An antibody Fv against Clostridium ComFB

The starting design is an antibody Fv of 232 residues, set against a largely helical surface of ComFB, a late competence development protein from Clostridium. All structures and outcomes here come from computation, not from experiment.

Target sequence: MYNVINYMEIWVNEYMDVLLERSGGCKCDNCKRDIFTLSLNNLKPCYVATPIGNIMARLESTKQQFETDIIVEITKAINKINSNPNH

Starting design: VH: QVQLVQSGAEVKKPGASVKVSCKASGYTFTHYTINWVRQATGQGLEWMGWINPYTERTGYAQKFQGRVTMTRNTSISTAYMELSSLRSEDTAVYYCARPIPPSLIFELAYWGQGTTVTVSS VL: QSVLTQPPSVSAAPGQKVTISCSGSSSNISLDPVSWYQQLPGTAPKLLIYDNNKRPSGIPDRFSGSKSGTSATLGITGLQTGDEADYYCGTWEFGDDLSMVFGGGTKLTVL

Backbone model:
Amino acid sequence: MYNVINYMEIWVNEYMDVLLERSGGCKCDNCKRDIFTLSLNNLKPCYVATPIGNIMARLESTKQQFETDIIVEITKAINKINSNPNH
Amino acid sequence: QVQLVQSGAEVKKPGASVKVSCKASGYTFTHYTINWVRQATGQGLEWMGWINPYTERTGYAQKFQGRVTMTRNTSISTAYMELSSLRSEDTAVYYCARPIPPSLIFELAYWGQGTTVTVSS
Amino acid sequence: QSVLTQPPSVSAAPGQKVTISCSGSSSNISLDPVSWYQQLPGTAPKLLIYDNNKRPSGIPDRFSGSKSGTSATLGITGLQTGDEADYYCGTWEFGDDLSMVFGGGTKLTVL
Repeated sequence: MYNVINYMEIWVNEYMDVLLERSGGCKCDNCKRDIFTLSLNNLKPCYVATPIGNIMARLESTKQQFETDIIVEITKAINKINSNPNH
Repeated sequence: QVQLVQSGAEVKKPGASVKVSCKASGYTFTHYTINWVRQATGQGLEWMGWINPYTERTGYAQKFQGRVTMTRNTSISTAYMELSSLRSEDTAVYYCARPIPPSLIFELAYWGQGTTVTVSS
Repeated sequence: QSVLTQPPSVSAAPGQKVTISCSGSSSNISLDPVSWYQQLPGTAPKLLIYDNNKRPSGIPDRFSGSKSGTSATLGITGLQTGDEADYYCGTWEFGDDLSMVFGGGTKLTVL
């Protein structure tokens, strides 16, 4: 089995904690899972097989370039889930 | 020093299109959105949309869907807003703006000087 | 009519305190960050407050922001004649996509 990491999952998870805190939205596991899933389904994946040195530097620049799209999708997901929670 | 410099004033007839430019400097152009906001004389601020300069992804205000196109040229760090089928009520000052870090995307700290577009017959 | 409602004008004497309200709904102000902008005549707007109550660098602490329920408030203490301007609240709005909305603006007169 290939050992591949989707860095978009990592970045969405990082931003989600901060944005939930700012919005005051529900932080339960069900809402977090739904927000995470909805956000990822609206973002392009970023697959990396071997996260080493210069690849990591390029990942940081790539993260910055997607940052607004990531924040937008998480924010849209928080507002959608908070309006229609599945809990 | 973050700076947004816009193209000059435009006079257009109804039914024409206008394309306003916004040249960015002092930061990495592809790391922040460019938002477009307009203001008719004696009126309030009206958000038109945003573009991610890296992905070219856009979001437009419903009022402008179908009439507005936001684009960019990353090699010259310039964003563009084109508004078609102009009417007299499109007469306004058009601003480009960039969010503040660590912003949640719509907290607009850096503004261009504005571009006056006059639509008259 | 704006989605965010502000009083059209407020006034106070120099040195006094003034507040400017911004009334919205559960679909915007309740869940989303509020920003405030100052616009001096003939100039681009200037960000005064972001994320409900935070000040950008260079904005003095006599400007303050707060939010409660579906309403936000800009407070200005130690009012100066240079504070005469139009003031706008802004926040996020949901429809088919995420958007930004502004209040109708409040003209502050310093008497």

Residues are numbered sequentially along each chain, not by an antibody scheme. VH lies mainly along the target from Gln64 to Glu73, while CDR-L3 of VL covers Thr75, Lys76 and Asn79. Both chains also reach target Arg22. Each candidate is made from the best design so far and compared with it.

The first candidate carries VH p.Asn52Leu. This CDR-H2 asparagine hydrogen-bonds to target Asp69 and to the backbone of Gln65. With the mutation, the binder is predicted to grip the target far worse. No reliable pose emerges, but a leucine side chain can form neither hydrogen bond, which probably explains the loss.

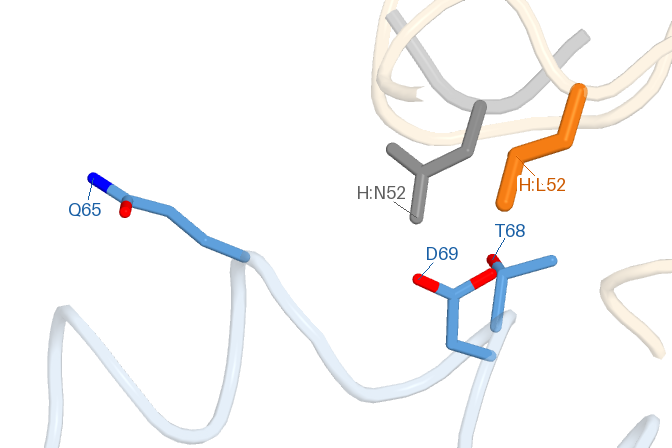
VH p.Asn52Leu, with the old side chain in gray, the new one in orange, and target Gln65, Thr68 and Asp69 in blue. These views use one predicted model apiece and draw its polar contacts as dashes; a bond that most other predictions lack is treated as absent in the text.

VL p.Leu31Tyr replaces a CDR-L1 leucine that only grazes target Ser23, Asn79 and Asn82. Binding is expected to be neither tighter nor looser, and leucine stays. Tyrosine brushes target Ser23, Gly24 and Gly25, apparently trading one marginal contact for another.

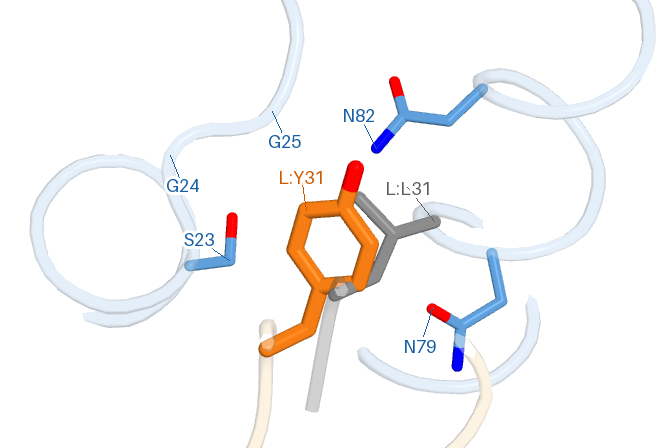
VL p.Leu31Tyr with target Ser23, Gly24, Gly25, Asn79 and Asn82.

VH p.Tyr54Phe removes the hydroxyl from a CDR-H2 tyrosine that hydrogen-bonds to target Gln65 and rests against Gln65 and Phe66. The mutation hardly alters predicted binding and is not kept. Phenylalanine preserves the packing without the hydrogen bond, suggesting that the hydroxyl adds little.

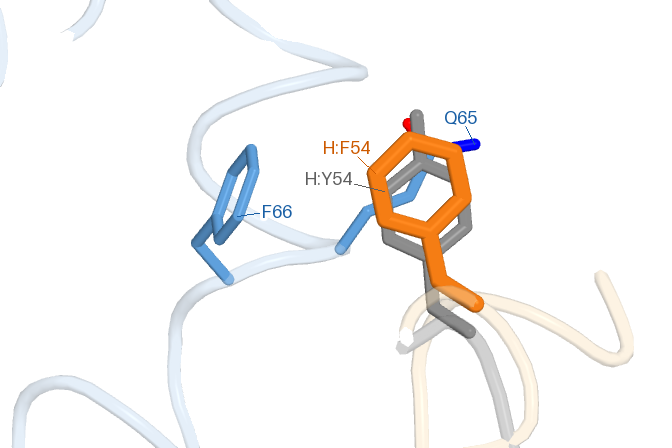
VH p.Tyr54Phe with target Gln65 and Phe66.

The next candidate combines VH p.Thr30Ile and VH p.Thr33Ile in CDR-H1. Thr30 hydrogen-bonds to target Gln65, and Thr33 lies against target Thr68. In short, the prediction is far worse. The binder cannot be placed with confidence. A lost hydrogen bond at position 30 or added bulk at either site could be responsible, but the pair does not separate these causes.

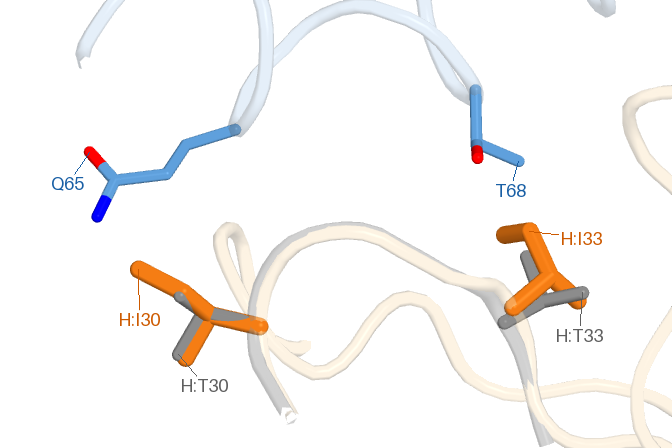
VH p.Thr30Ile and p.Thr33Ile, laid onto the earlier design's pose, with target Gln65 and Thr68.

VH p.Tyr54Gln puts a flexible amide in place of the ring that meets target Gln65 and Phe66. This candidate underperforms the best design so far in computed binding. Its pose is uncertain. Since phenylalanine is tolerated here, the likely cost is the loss of a broad aromatic surface.

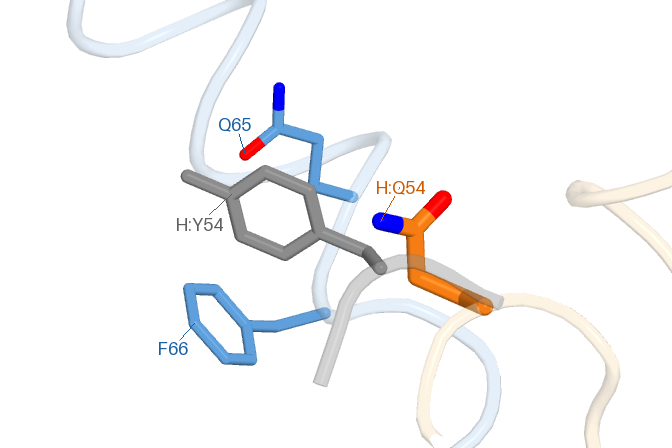
VH p.Tyr54Gln beside target Gln65 and Phe66.

VL p.Trp92Asn shrinks a CDR-L3 residue that leans on target Thr75. The binder is predicted to hold the target about as firmly, and tryptophan stays. Asparagine scarcely reaches Thr75, but VL Leu31 now packs against target Gly24, and VL Asp51 against target Arg22. These gains may offset the missing ring.

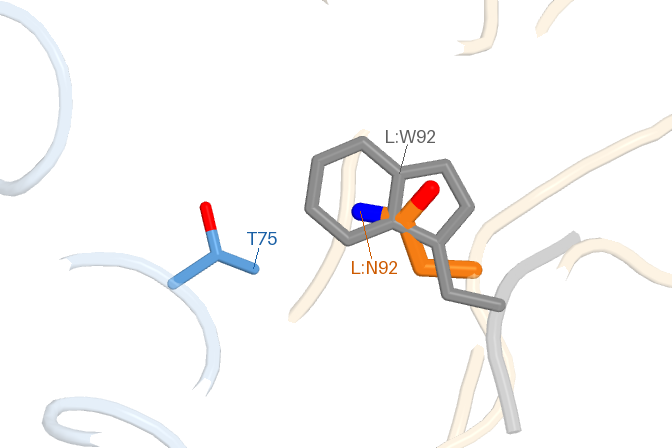
VL p.Trp92Asn with target Thr75.

Also in CDR-L3, VL p.Leu98Ser changes a leucine that sits against target Thr75 and Lys76. The modelled grip on the target is far worse. There is no dependable pose to inspect, though small, polar serine presumably cannot cover the threonine methyl group and lysine carbon chain as leucine can.

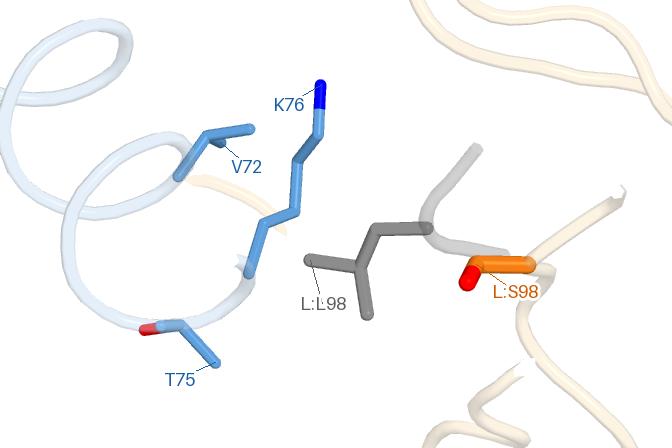
VL p.Leu98Ser, laid onto the earlier design's pose, with target Val72, Thr75 and Lys76.

VH p.Arg57His replaces a CDR-H2 arginine that contacts target Asp69 and forms a salt bridge with Glu73, close to the like charge of Lys76. The mutation is predicted to make a looser binder. Its contacts are unresolved, but histidine is shorter and mostly neutral. Losing the salt bridge probably outweighs any relief from repulsion.

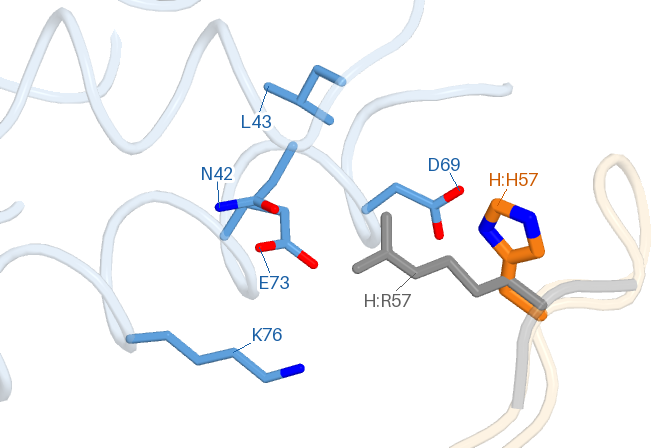
VH p.Arg57His with target Asn42, Leu43, Asp69, Glu73 and Lys76.

VH p.Tyr54Glu introduces an acid where the tyrosine lies on target Gln65 and Phe66. In this binder, it sharply reduces predicted binding, and no convincing pose is found. Glutamate fares worse than the similarly sized glutamine, so negative charge near an acidic stretch of the target may compound the loss of the ring.

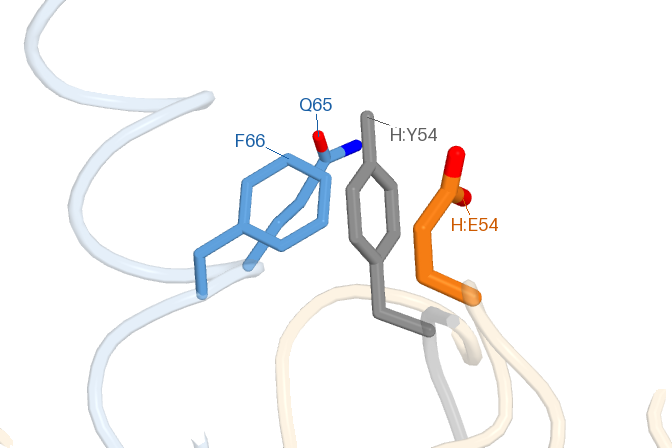
VH p.Tyr54Glu with target Gln65 and Phe66.

Another candidate pairs VH p.Ile105Trp with VL p.Leu98Glu. The CDR-H3 isoleucine nestles against target Thr68, Ile71 and Val72, and the leucine against Thr75 and Lys76. The computed verdict, in a word, is worse. Without a trustworthy pose, crowding by tryptophan and a charge replacing nonpolar packing are both plausible, and neither can be singled out.

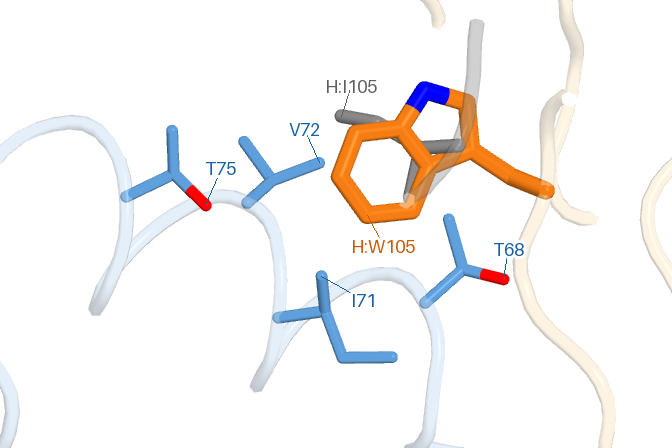
VH p.Ile105Trp with target Thr68, Ile71, Val72 and Thr75.

VL p.Leu31Ser puts a small polar residue where leucine skims target Ser23, Asn79 and Asn82. The candidate is predicted to outperform the best design so far, and takes its place. Serine settles against target Ser23 and hydrogen-bonds to its backbone, while VH His31 gains contact with target Ser61. A close polar contact seems to suit this edge better than a loose hydrophobic one.

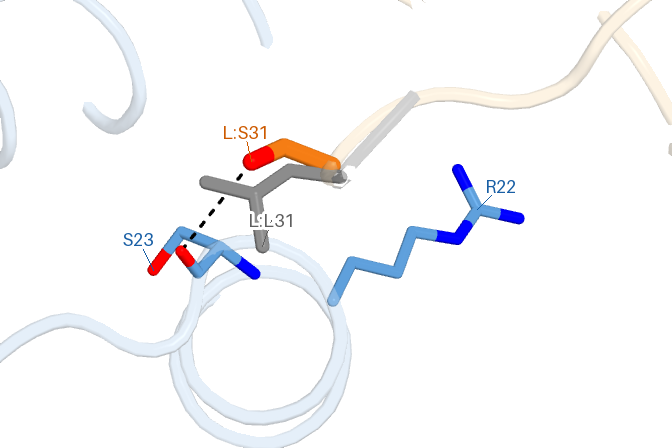
VL p.Leu31Ser, with the old binder laid onto the new pose, beside target Arg22 and Ser23.

On this background come VH p.Asn52Tyr and VH p.Leu104Asn. Asn52 still hydrogen-bonds to target Gln65 and Asp69, while Leu104 in CDR-H3 lightly touches Glu67 and Thr68. The binder is expected to hold the target far less firmly. No clear pose results. The earlier leucine substitution casts suspicion on position 52, although position 104 may contribute.

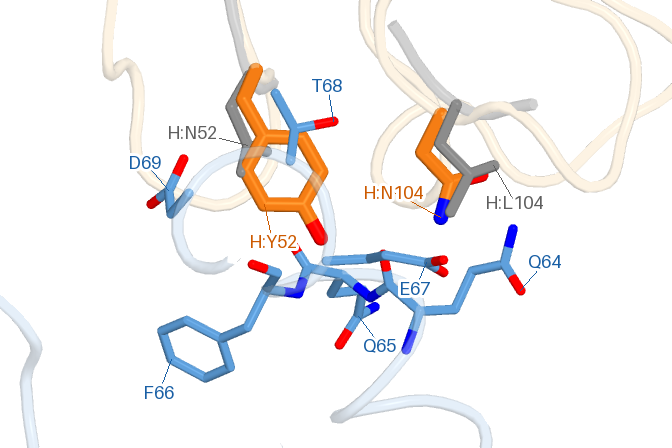
VH p.Asn52Tyr and p.Leu104Asn, laid onto the earlier design's pose, with target Gln64 through Asp69.

VH p.Thr30His changes the threonine that both touches and hydrogen-bonds to target Gln65. With it, the binder grips far worse in the prediction, and its placement is unreliable. Histidine can form hydrogen bonds, but its larger ring probably cannot reproduce the geometry of the threonine hydroxyl.

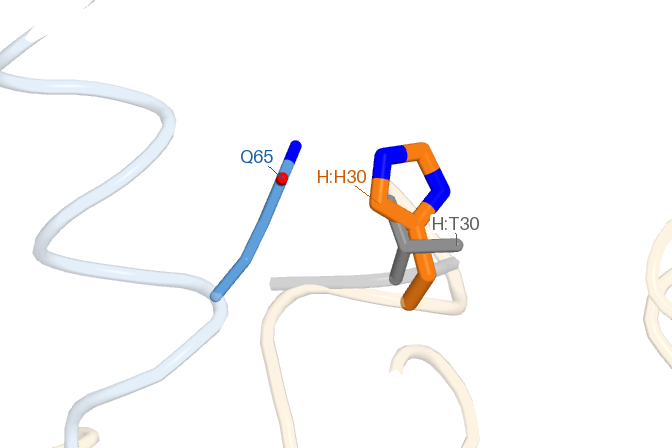
VH p.Thr30His with target Gln65.

VL p.Phe94Val trims a CDR-L3 side chain lying against target Thr75 and Asn79. The mutation is predicted to make a tighter binder and is carried forward with VL Ser31. Valine touches the same residues, so the contacts do not explain the gain. A compact side chain may simply fit more easily.

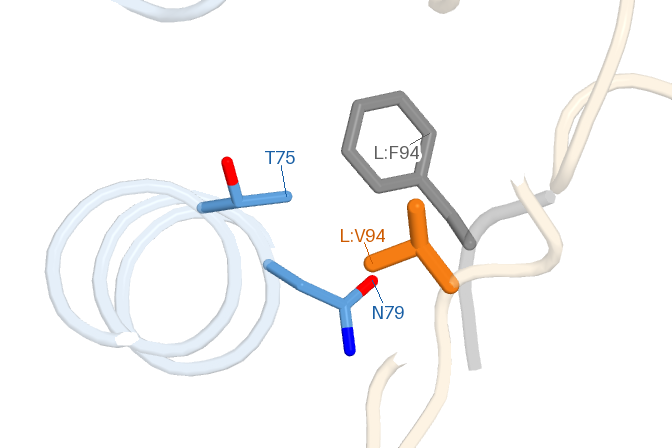
VL p.Phe94Val with target Thr75 and Asn79.

VH p.Thr33Ala and VL p.Ser31Arg arrive together. The threonine rests on target Thr68, while the serine, in the current model, only grazes target Arg22 and Ser23. The pair boosts predicted binding, and both mutations are kept. Alanine retains the Thr68 contact, and arginine packs against Ser23. Less bulk at the first site or longer reach at the second could help, but neither is tested alone.

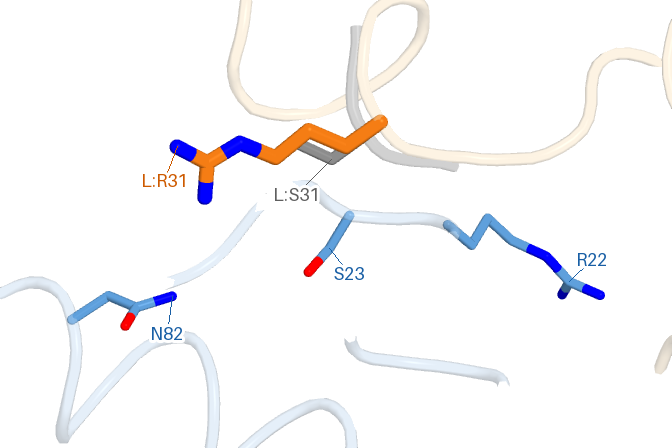
VL p.Ser31Arg with target Arg22, Ser23 and Asn82.

VL p.Asp96Lys reverses the charge of a CDR-L3 residue at the fringe of target Lys76 and Asn79. The predicted effect, in a word, is neutral, and aspartate stays. Lysine remains just as peripheral, although VH Ile105 regains contact with target Ile71. The site is probably too exposed for its charge to matter much.

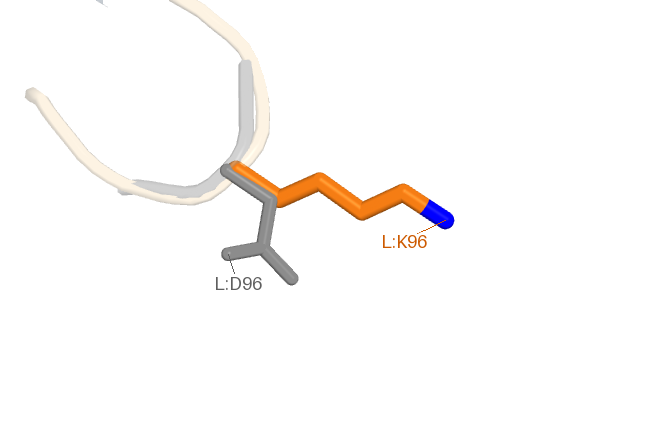
VL p.Asp96Lys, with no target residue near enough to be drawn.

VL p.Val94Ile adds a carbon to the valine that meets target Thr75 and Asn79. This candidate roughly matches the best design so far in modelled binding, so valine is retained. Isoleucine has the same partners, suggesting that either branched aliphatic residue serves here.

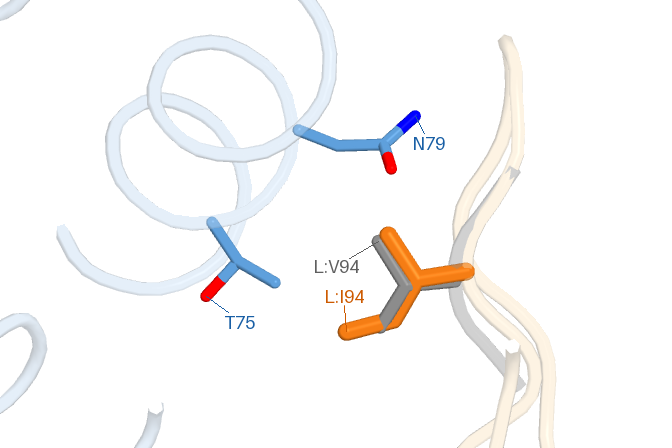
VL p.Val94Ile with target Thr75 and Asn79.

VH p.Arg57Lys is combined with VL p.Leu98Lys. The arginine now forms salt bridges with target Asp69 and Glu73 and a hydrogen bond to the Asn42 backbone, and the leucine lies on target Val72 and Thr75. The binder is predicted to hold the target far less firmly, and no credible pose emerges. Lysine lacks arginine's branched hydrogen-bonding head, and at position 98 it brings charge to a nonpolar contact. Either change could be to blame.

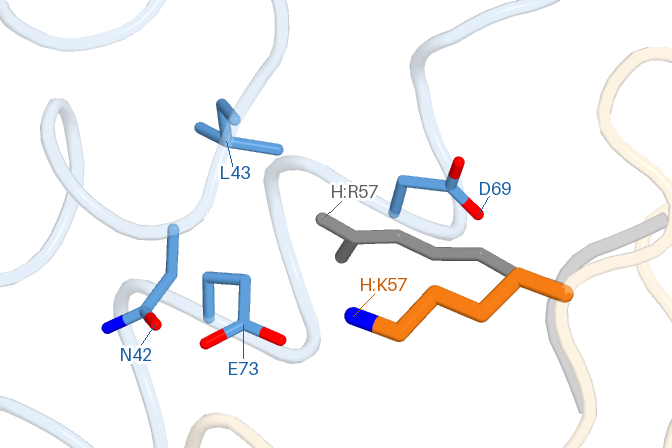
VH p.Arg57Lys, laid onto the earlier design's pose, with target Asn42, Leu43, Asp69 and Glu73.

The best design overall differs from the start by VH p.Thr33Ala, VL p.Leu31Arg (reached by way of serine) and VL p.Phe94Val. It is predicted to bind far better than the starting design, and its interface is modelled with confidence.

Final design: VH: QVQLVQSGAEVKKPGASVKVSCKASGYTFTHYAINWVRQATGQGLEWMGWINPYTERTGYAQKFQGRVTMTRNTSISTAYMELSSLRSEDTAVYYCARPIPPSLIFELAYWGQGTTVTVSS VL: QSVLTQPPSVSAAPGQKVTISCSGSSSNISRDPVSWYQQLPGTAPKLLIYDNNKRPSGIPDRFSGSKSGTSATLGITGLQTGDEADYYCGTWEVGDDLSMVFGGGTKLTVL

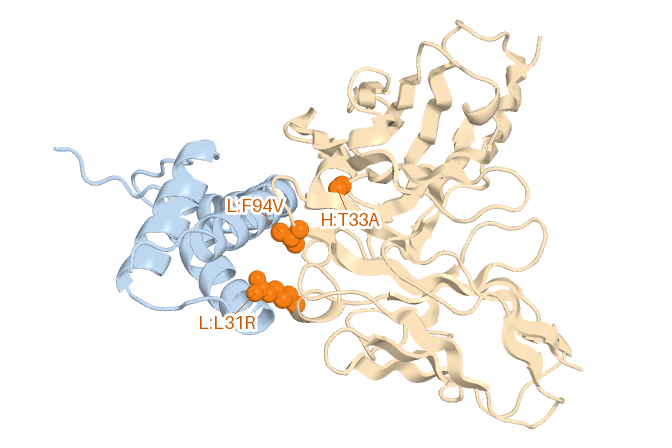
The whole final complex, with the target in pale blue, the binder in pale orange and the side chains that differ from the start as orange spheres.

Against this target, the predictions favor a precise polar core in VH: Thr30 facing target Gln65, Asn52 bridging the Gln65 backbone and Asp69, and Arg57 pairing with Asp69 and Glu73. They also favor an aromatic ring at VH 54 over target Gln65 and Phe66, with or without a hydroxyl, and a nonpolar leucine at VL 98 against target Val72 and Thr75.

The room for predicted gains lies around those anchors. VL 94 does best with valine or isoleucine, and VL 31 with a polar side chain that reaches target Ser23. Alanine suits VH 33, at least alongside VL Arg31, while VL 92 and 96 each tolerate the substitution tried. The predictions argue against replacing the compact hydrogen-bonding residues at VH 30 and 52, exchanging VH Arg57, removing the ring at VH 54 (especially for an acid), or putting a polar or charged side chain at VL 98.